Recognition of an archaeal thioredoxin family protein by a nanobody

The starting design was a 122-residue nanobody set against the strands of an archaeal thioredoxin family protein and the loops and helices beside them. Every structure and outcome described here was computed, and none was measured.

Target sequence: MKDIKIKVVGPQNPCKRCKATKSVVEEAVHQHFTSAQQEHITITHVDVSAPETIEAYGLLDTPAVVINDTIVSEGEIPKTDYIKRKLLEFHE

Starting design: QVQLVESGGGSAQPGGSLRLSCAVSGSISNIHFMGWFRQAPGKQRELVARIRASDGAINYADSVKGRFTISRDNGWNTVYLQSNSLKPEDSAVYYCNVEERIPEYGGLENYWGQGTQVTVSS

The predicted pose of the binder on its target:
């Protein structure tokens, strides 16, 4: 299985919406991947204003979700089913 | 069946200019951002410039501010990148990108062109 890197992008001190977005991502991962597969999946909080984040994506509307450098959600809390679908696309 | 087709790439001397175009075909009902990314060999893809459709706000990478200008036609069928004062560091494959908002899911679909090579001689 290829490594999947998931970034939940928001302020350095995550707001309620950013924490909710991270929970959505965690739920999607836990529902559809085995424990062995989850060893290849990382979920991190990333500061929206960090220089490397701005260089890569620009100033994102938060909360945002980035999977393997693709912006899959921006400015809204995504639904768990949507994140699941996107993860399956990257798993392939 | 959305397609993005870039044109206008090629070779330039330092200090030269290129104008990139991206033609969008097919139906995109809810554009969030439209713009340009680039990727040099061995490097991560990075933002160059993008325009938010709702209010026209423009983001430029710091490395291109003052040298590159992004624009679009009234119908969002074409986005342009006027690339002036080119440097060897600007050499990369340039990709057009459109983000389509999917409201019922809180997510985005991304559409990418095939890329157009820009090479600035050293």

Residues are numbered sequentially along each chain, without an antibody numbering scheme. The binder's CDR3 loop lay along target residues Thr70 to Lys79, pairing its backbone with Val72 and Lys79. The binder's framework met target Glu55 to Tyr57 and Asp69. Binder Arg50, Arg52 and Arg101 formed salt bridges with target Glu74, Asp61 and Glu76, respectively. Each mutant was made from the best design so far, called the template, and compared with it.

1. With Pro103→Gly in CDR3, predicted binding suffered greatly. The proline had made no lasting contact with the target, yet the mutant could not be placed reliably. Contacts do not explain this loss, although exchanging a rigid residue for a flexible one may have loosened the loop. The starting design remained the template.

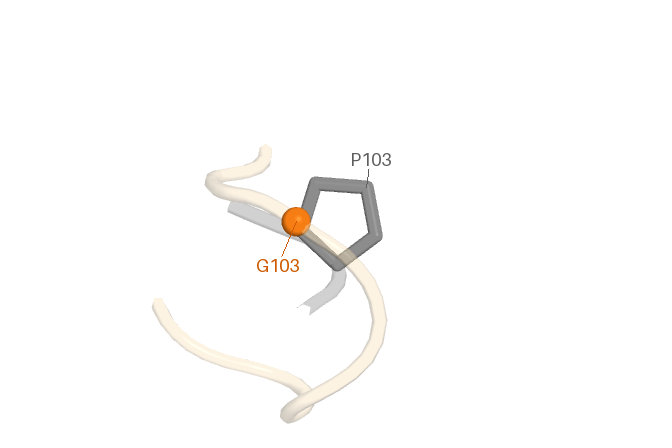
Pro103→Gly is shown with the old side chain gray and the new one orange; target residues, blue in close-ups, are too distant to appear here. Throughout, dashed lines are the polar contacts of just the one model drawn; the text follows the consensus of the predictions, so the two can differ.

2. In simulations of the complex, the CDR3 mutant Gly106→Thr bound far less favorably than the template. The glycine backbone had hydrogen-bonded to target Ser73, and no dependable arrangement emerged with threonine. A side chain that branches right beside the backbone may have strained this part of the loop. The mutation was dropped.

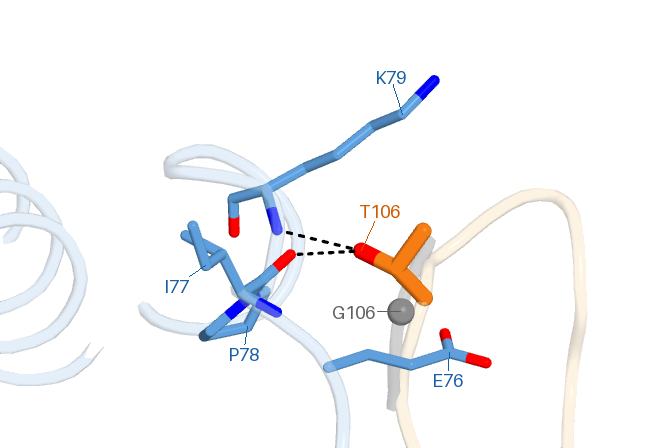
Gly106→Thr is shown beside target Glu76, Ile77, Pro78 and Lys79.

3. As a result of Arg50→Glu in CDR2, predicted affinity decreased sharply. The arginine had formed a salt bridge with target Glu74, whereas the mutant's position on the target was uncertain. Reversing the charge probably brought repulsion to a site where binder Glu99 already lay close to the same target carboxylate. Arg50 was retained.

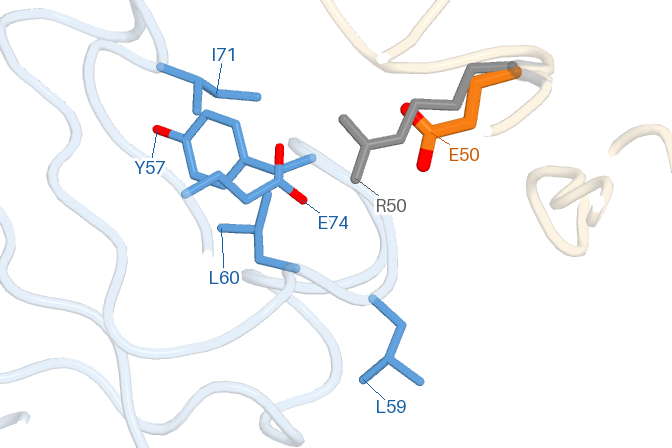
Arg50→Glu is laid onto the template's pose, with target Tyr57, Leu59, Leu60, Ile71 and Glu74.

4. For Asn110→Tyr in CDR3, modelled binding suffered badly. The asparagine had rested against target Thr70 and hydrogen-bonded to the backbone of target Ile71. The mutant gave no trustworthy complex, perhaps because a large ring could not reproduce the close approach of a small amide to the strand. The template was unchanged.

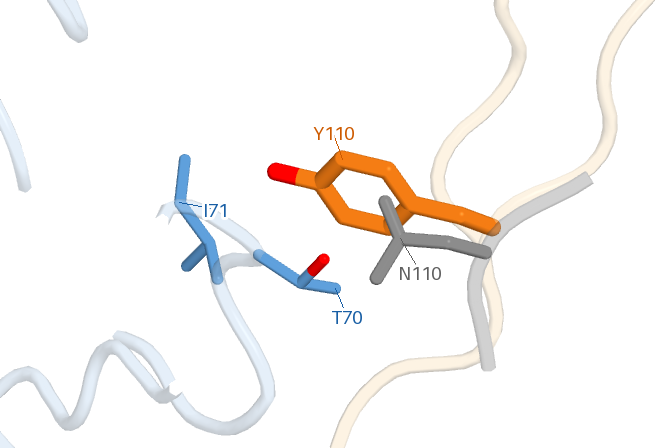
Asn110→Tyr is shown with target Thr70 and Ile71.

5. The CDR1 mutant Phe33→Leu was computed to bind less favorably than the template. The phenylalanine had lain against target Glu74, and the leucine's contacts could not be assigned with confidence. Leucine may have been a poor substitute because it offered that glutamate neither a flat ring nor a polar partner. It was not kept.

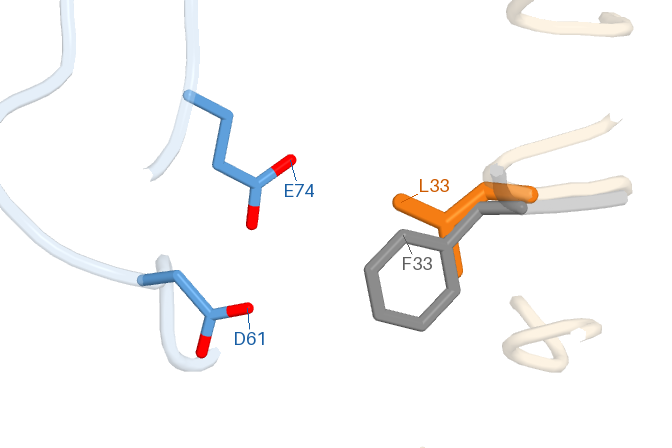
Phe33→Leu is shown with target Asp61 and Glu74.

6. Following Asn59→Phe in CDR2, expected affinity decreased. The asparagine had only grazed target Leu59. Although a phenyl ring can in principle pack well with leucine, the mutant settled into no clear binding mode, and so slight an original contact does little to explain why. The binder kept Asn59.

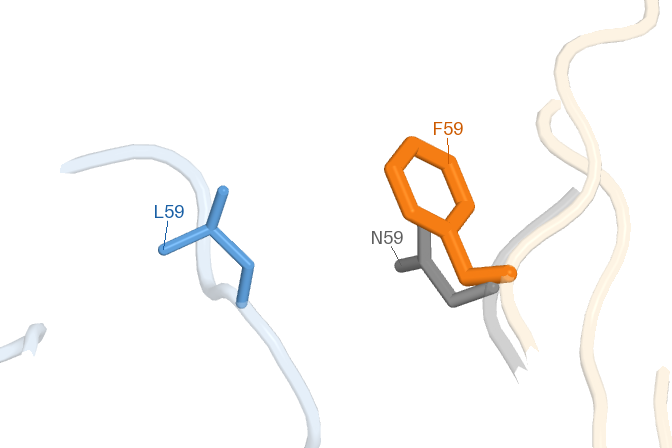
Binder Asn59→Phe is shown beside target Leu59.

7. With Arg101→Tyr in CDR3, predicted binding suffered severely. The arginine had both hydrogen-bonded to the backbone of target Glu74 and formed a salt bridge with target Glu76. The mutant could not be positioned with confidence, plausibly because tyrosine lacked the charge and flexible reach suited to this acidic patch. It was discarded.

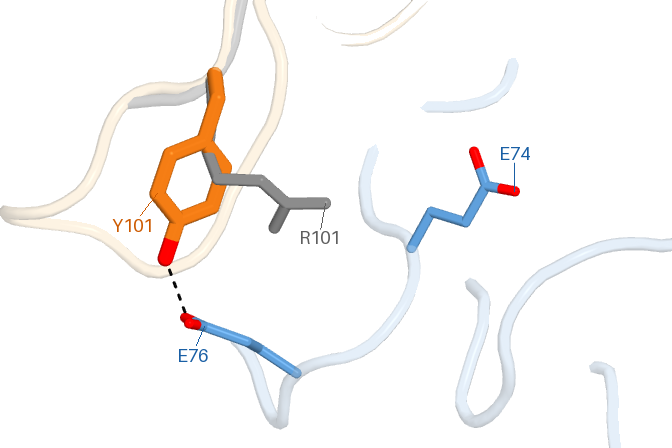
Arg101→Tyr is shown with target Glu74 and Glu76.

8. In the simulated complex, the CDR3 mutant Gly107→Arg bound much less favorably than the template. The glycine had brushed target Val72, Ser73, Glu76 and Tyr82, while arginine yielded no reliable fit. Light contact with these surrounding residues suggests a confined spot with little room for a long side chain. Gly107 stayed.

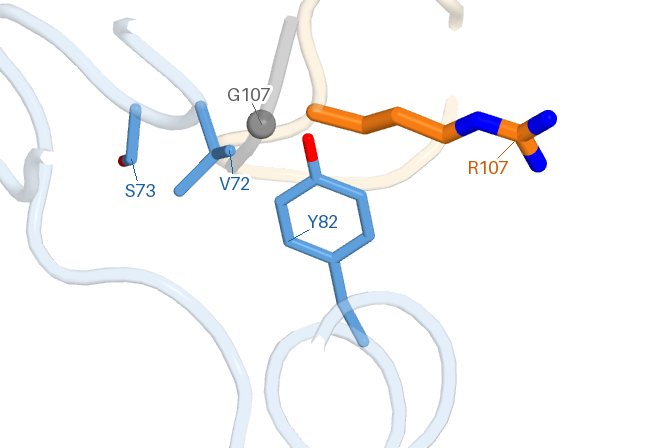
Gly107→Arg is shown with target Val72, Ser73 and Tyr82.

9. As a result of Arg101→Asn, computed affinity decreased. The arginine's links to target Glu74 and Glu76 gave way to an ill-defined complex. Asparagine can donate hydrogen bonds but is short and neutral, so this result and the tyrosine result together suggest a need for length and positive charge. The starting design was still the template.

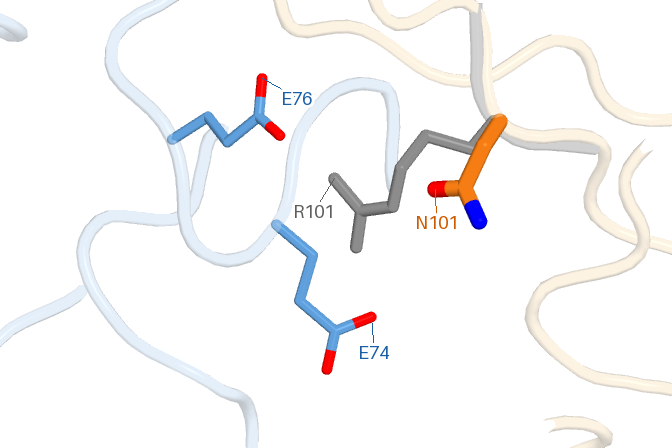
Arg101→Asn is shown with target Glu74 and Glu76.

10. With Gly106→Arg, predicted binding improved. The backbone hydrogen bond to target Ser73 survived, and the new side chain lay along target Glu76, Ile77 and Lys79, hydrogen-bonding to the Ile77 backbone. Elsewhere, binder His32 gained a hydrogen bond to target Glu74 and the backbone of binder Glu104 gained one to target Lys79, while binder Phe33 lost its packing against Glu74. Arginine, slender near the backbone where threonine branches, apparently added enough contact to outweigh the nearby like charge of Lys79. This mutant became the template.

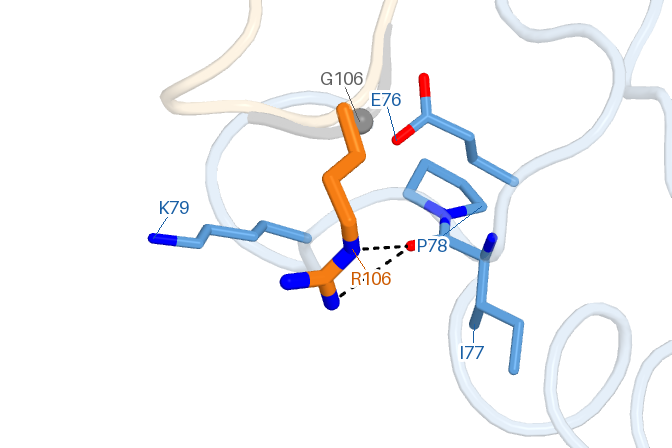
Gly106→Arg is shown beside target Glu76, Ile77, Pro78 and Lys79.

11. The CDR3 mutant Leu108→Phe was modelled as binding far less favorably than the template. The leucine had nestled against target Ile71, Val72 and Ser73, with its backbone hydrogen-bonded to target Val72 and Tyr82. Phenylalanine left the complex unresolved, possibly because its broad ring prevented the two backbones from meeting. Leu108 was retained.

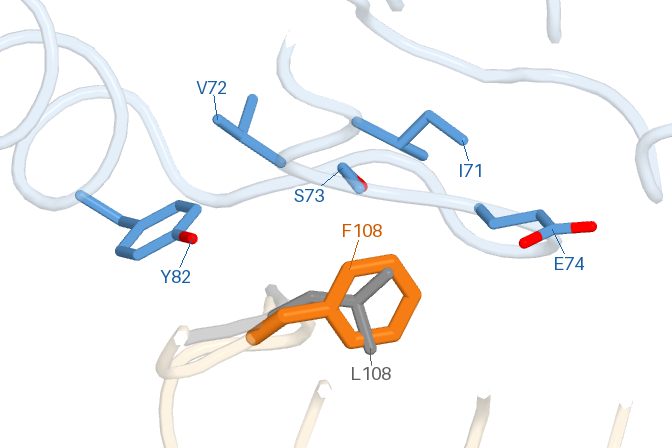
Leu108→Phe is shown with target Ile71 to Glu74 and Tyr82.

12. Following Arg52→Tyr in CDR2, predicted affinity increased. The arginine's salt bridge with target Asp61 was exchanged for a tyrosine that leaned on target Glu74 and hydrogen-bonded to it. Binder Arg50 gave up its salt bridge with Glu74 for a hydrogen bond to the backbone of target Tyr57, and binder Glu99 no longer lay close to Glu74. Binder Asn110 gained a hydrogen bond to target Lys86, while binder Tyr105 lost one to target Arg85. Closer packing and reduced repulsion may together have repaid the lost salt bridges. The mutation joined Arg106 in the template.

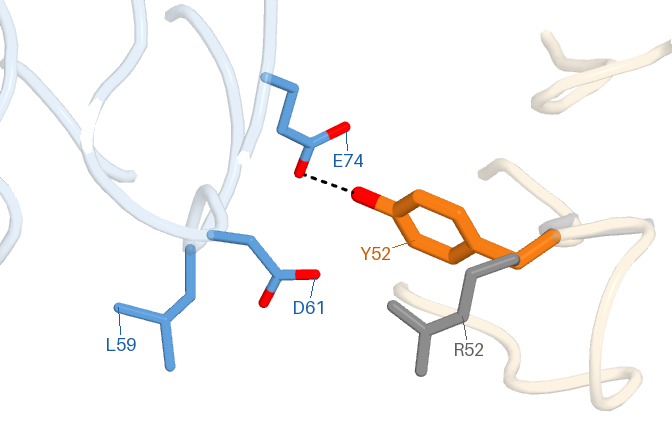
Arg52→Tyr is shown with target Leu59, Asp61 and Glu74.

13. In simulations, the Leu108→Thr mutant bound far less favorably than the template. Leucine had again covered target Ile71 to Ser73 and paired with the Val72 backbone, but the smaller, more polar threonine gave no convincing complex. Since phenylalanine had also fared poorly, the site seemed to select for shape as well as hydrophobicity. The mutation was dropped.

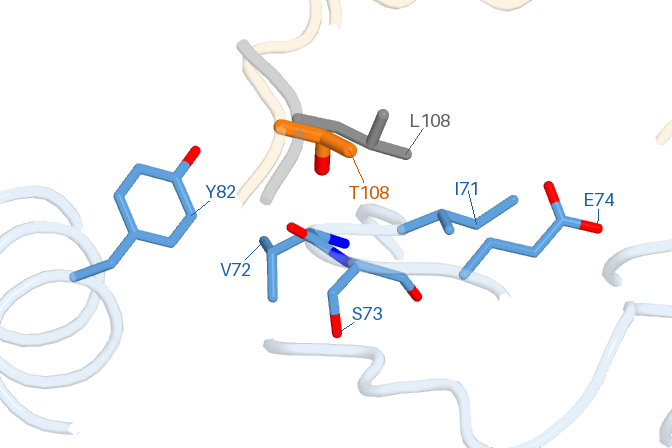
Leu108→Thr is laid onto the template's pose, with target Ile71 to Glu74 and Tyr82.

14. For Arg106→Tyr, computed binding suffered greatly. The arginine had stretched across target Glu76 and Lys79 and hydrogen-bonded to the backbone of target Ile77. No secure placement was found with tyrosine. Like threonine, it carries bulk near the backbone, and it probably could not follow the target loop as a flexible chain could. Arg106 stayed.

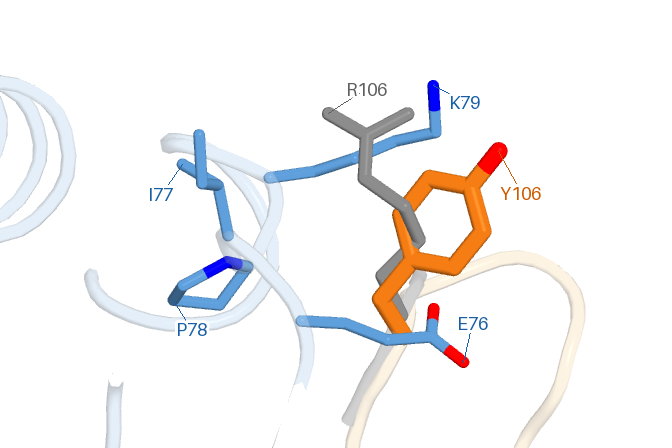
Arg106→Tyr is shown beside target Glu76, Ile77, Pro78 and Lys79.

15. As a result of Glu99→Met in CDR3, modelled affinity increased. The glutamate had scarcely reached target Ile71, whereas methionine packed against it. A flexible nonpolar chain presumably suited that isoleucine better than a carboxylate did. Binder Arg106 also regained its packing with target Ile77, and binder Glu109 its salt bridge with target Lys86. In exchange, binder Gln44 and Leu108 lost their packing with target Asp69 and Ile71, respectively, and binder Asn110 lost its hydrogen bond to Lys86. Met99 was carried forward with Tyr52 and Arg106.

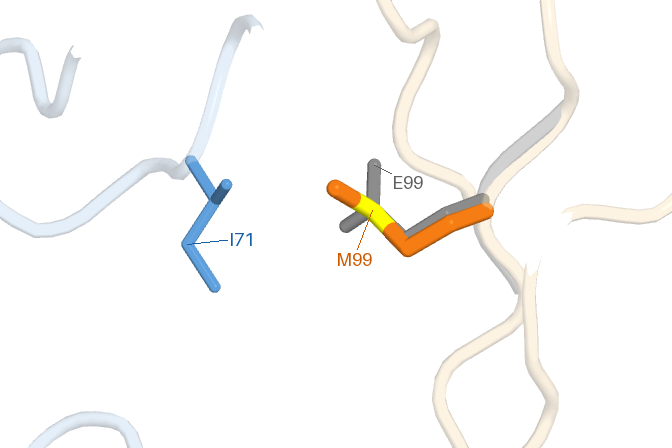
Glu99→Met is shown beside target Ile71.

16. The Arg50→Val mutant was predicted to bind far less favorably than the template. By this stage the arginine was hydrogen-bonding to the backbones of target Tyr57 and Leu59, which a short nonpolar side chain cannot do, and the mutant's placement was unreliable. Taken with the glutamate result, this suggests that the position needed a long hydrogen-bond donor even without the original salt bridge. The template was unchanged.

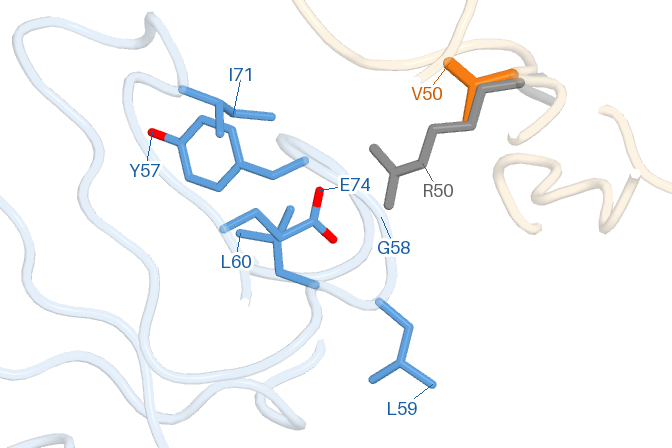
Arg50→Val is shown with target Tyr57 to Leu60, Ile71 and Glu74.

17. After Phe33→Lys, expected affinity held about level. The phenylalanine now only skimmed target Ile71 and Glu74, and lysine formed a salt bridge with Glu74. However, binder Tyr52 lost both its hydrogen bond and its packing with that glutamate, and binder Arg50 lost its bond to the backbone of target Leu59. The gain and losses appeared to cancel, and the template kept Phe33.

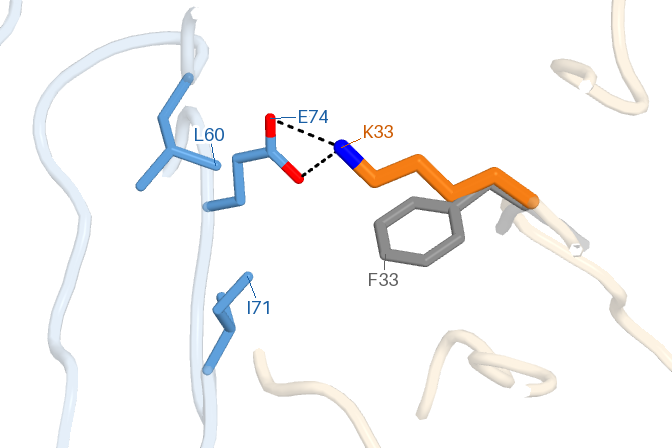
Phe33→Lys is shown with target Leu60, Ile71 and Glu74.

18. With Ile28→Val in CDR1, predicted binding was essentially unaffected. Neither residue made persistent contact with the target, so this small trimming of a nonpolar side chain probably left the interface alone. The mutation was not adopted.

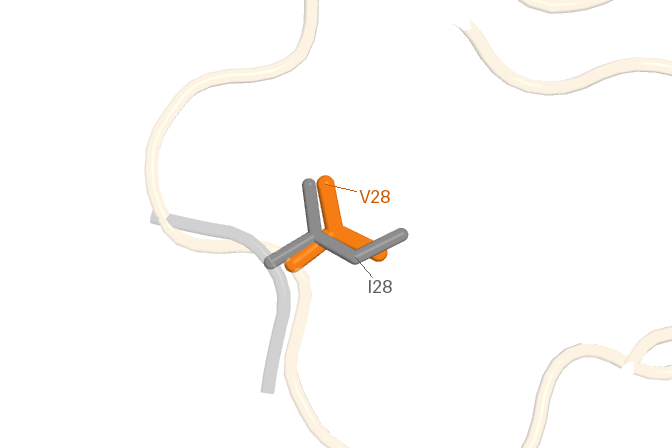
Ile28→Val is shown with no target residue near enough to be drawn.

The best design combined Arg52→Tyr, Glu99→Met and Gly106→Arg. It was predicted to bind far better than the starting design, and its interface was modelled with confidence.

Final design: QVQLVESGGGSAQPGGSLRLSCAVSGSISNIHFMGWFRQAPGKQRELVARIYASDGAINYADSVKGRFTISRDNGWNTVYLQSNSLKPEDSAVYYCNVMERIPEYRGLENYWGQGTQVTVSS

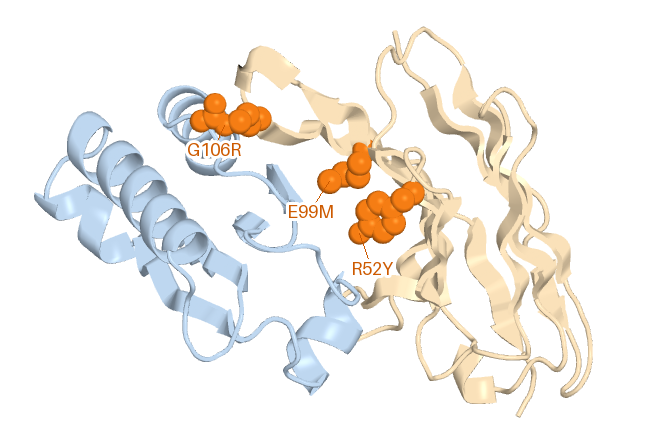
The final complex is shown with the target pale blue, the binder pale orange, and the side chains from Arg52→Tyr, Glu99→Met and Gly106→Arg as orange spheres.

For this target, the predictions favored a binder that paired backbone with backbone: Leu47 with target Glu55 and Ala56, Tyr105 with target Lys79, and Leu108 with target Val72. Along the target strand, they preferred leucine at binder position 108, a small amide at 110, glycine at 107 and a flexible nonpolar chain at 99. Arginines at binder positions 50 and 106 supplied long-reaching hydrogen bonds to the target backbone. Target Glu74 was well served by hydrogen bonds from binder His32 and Tyr52, while binder Glu109 met the positive charges of target Arg85 and Lys86.

The predictions also favored keeping binder Pro103, Arg101 and Asn59, although none was among the final design's main contacts. They disfavored rings at binder positions 59, 101, 106, 108 and 110, threonine at 106 or 108, arginine at 107, leucine at 33, and an acidic or short nonpolar residue at 50. A new salt bridge brought no predicted gain when it came at the cost of neighboring hydrogen bonds and packing.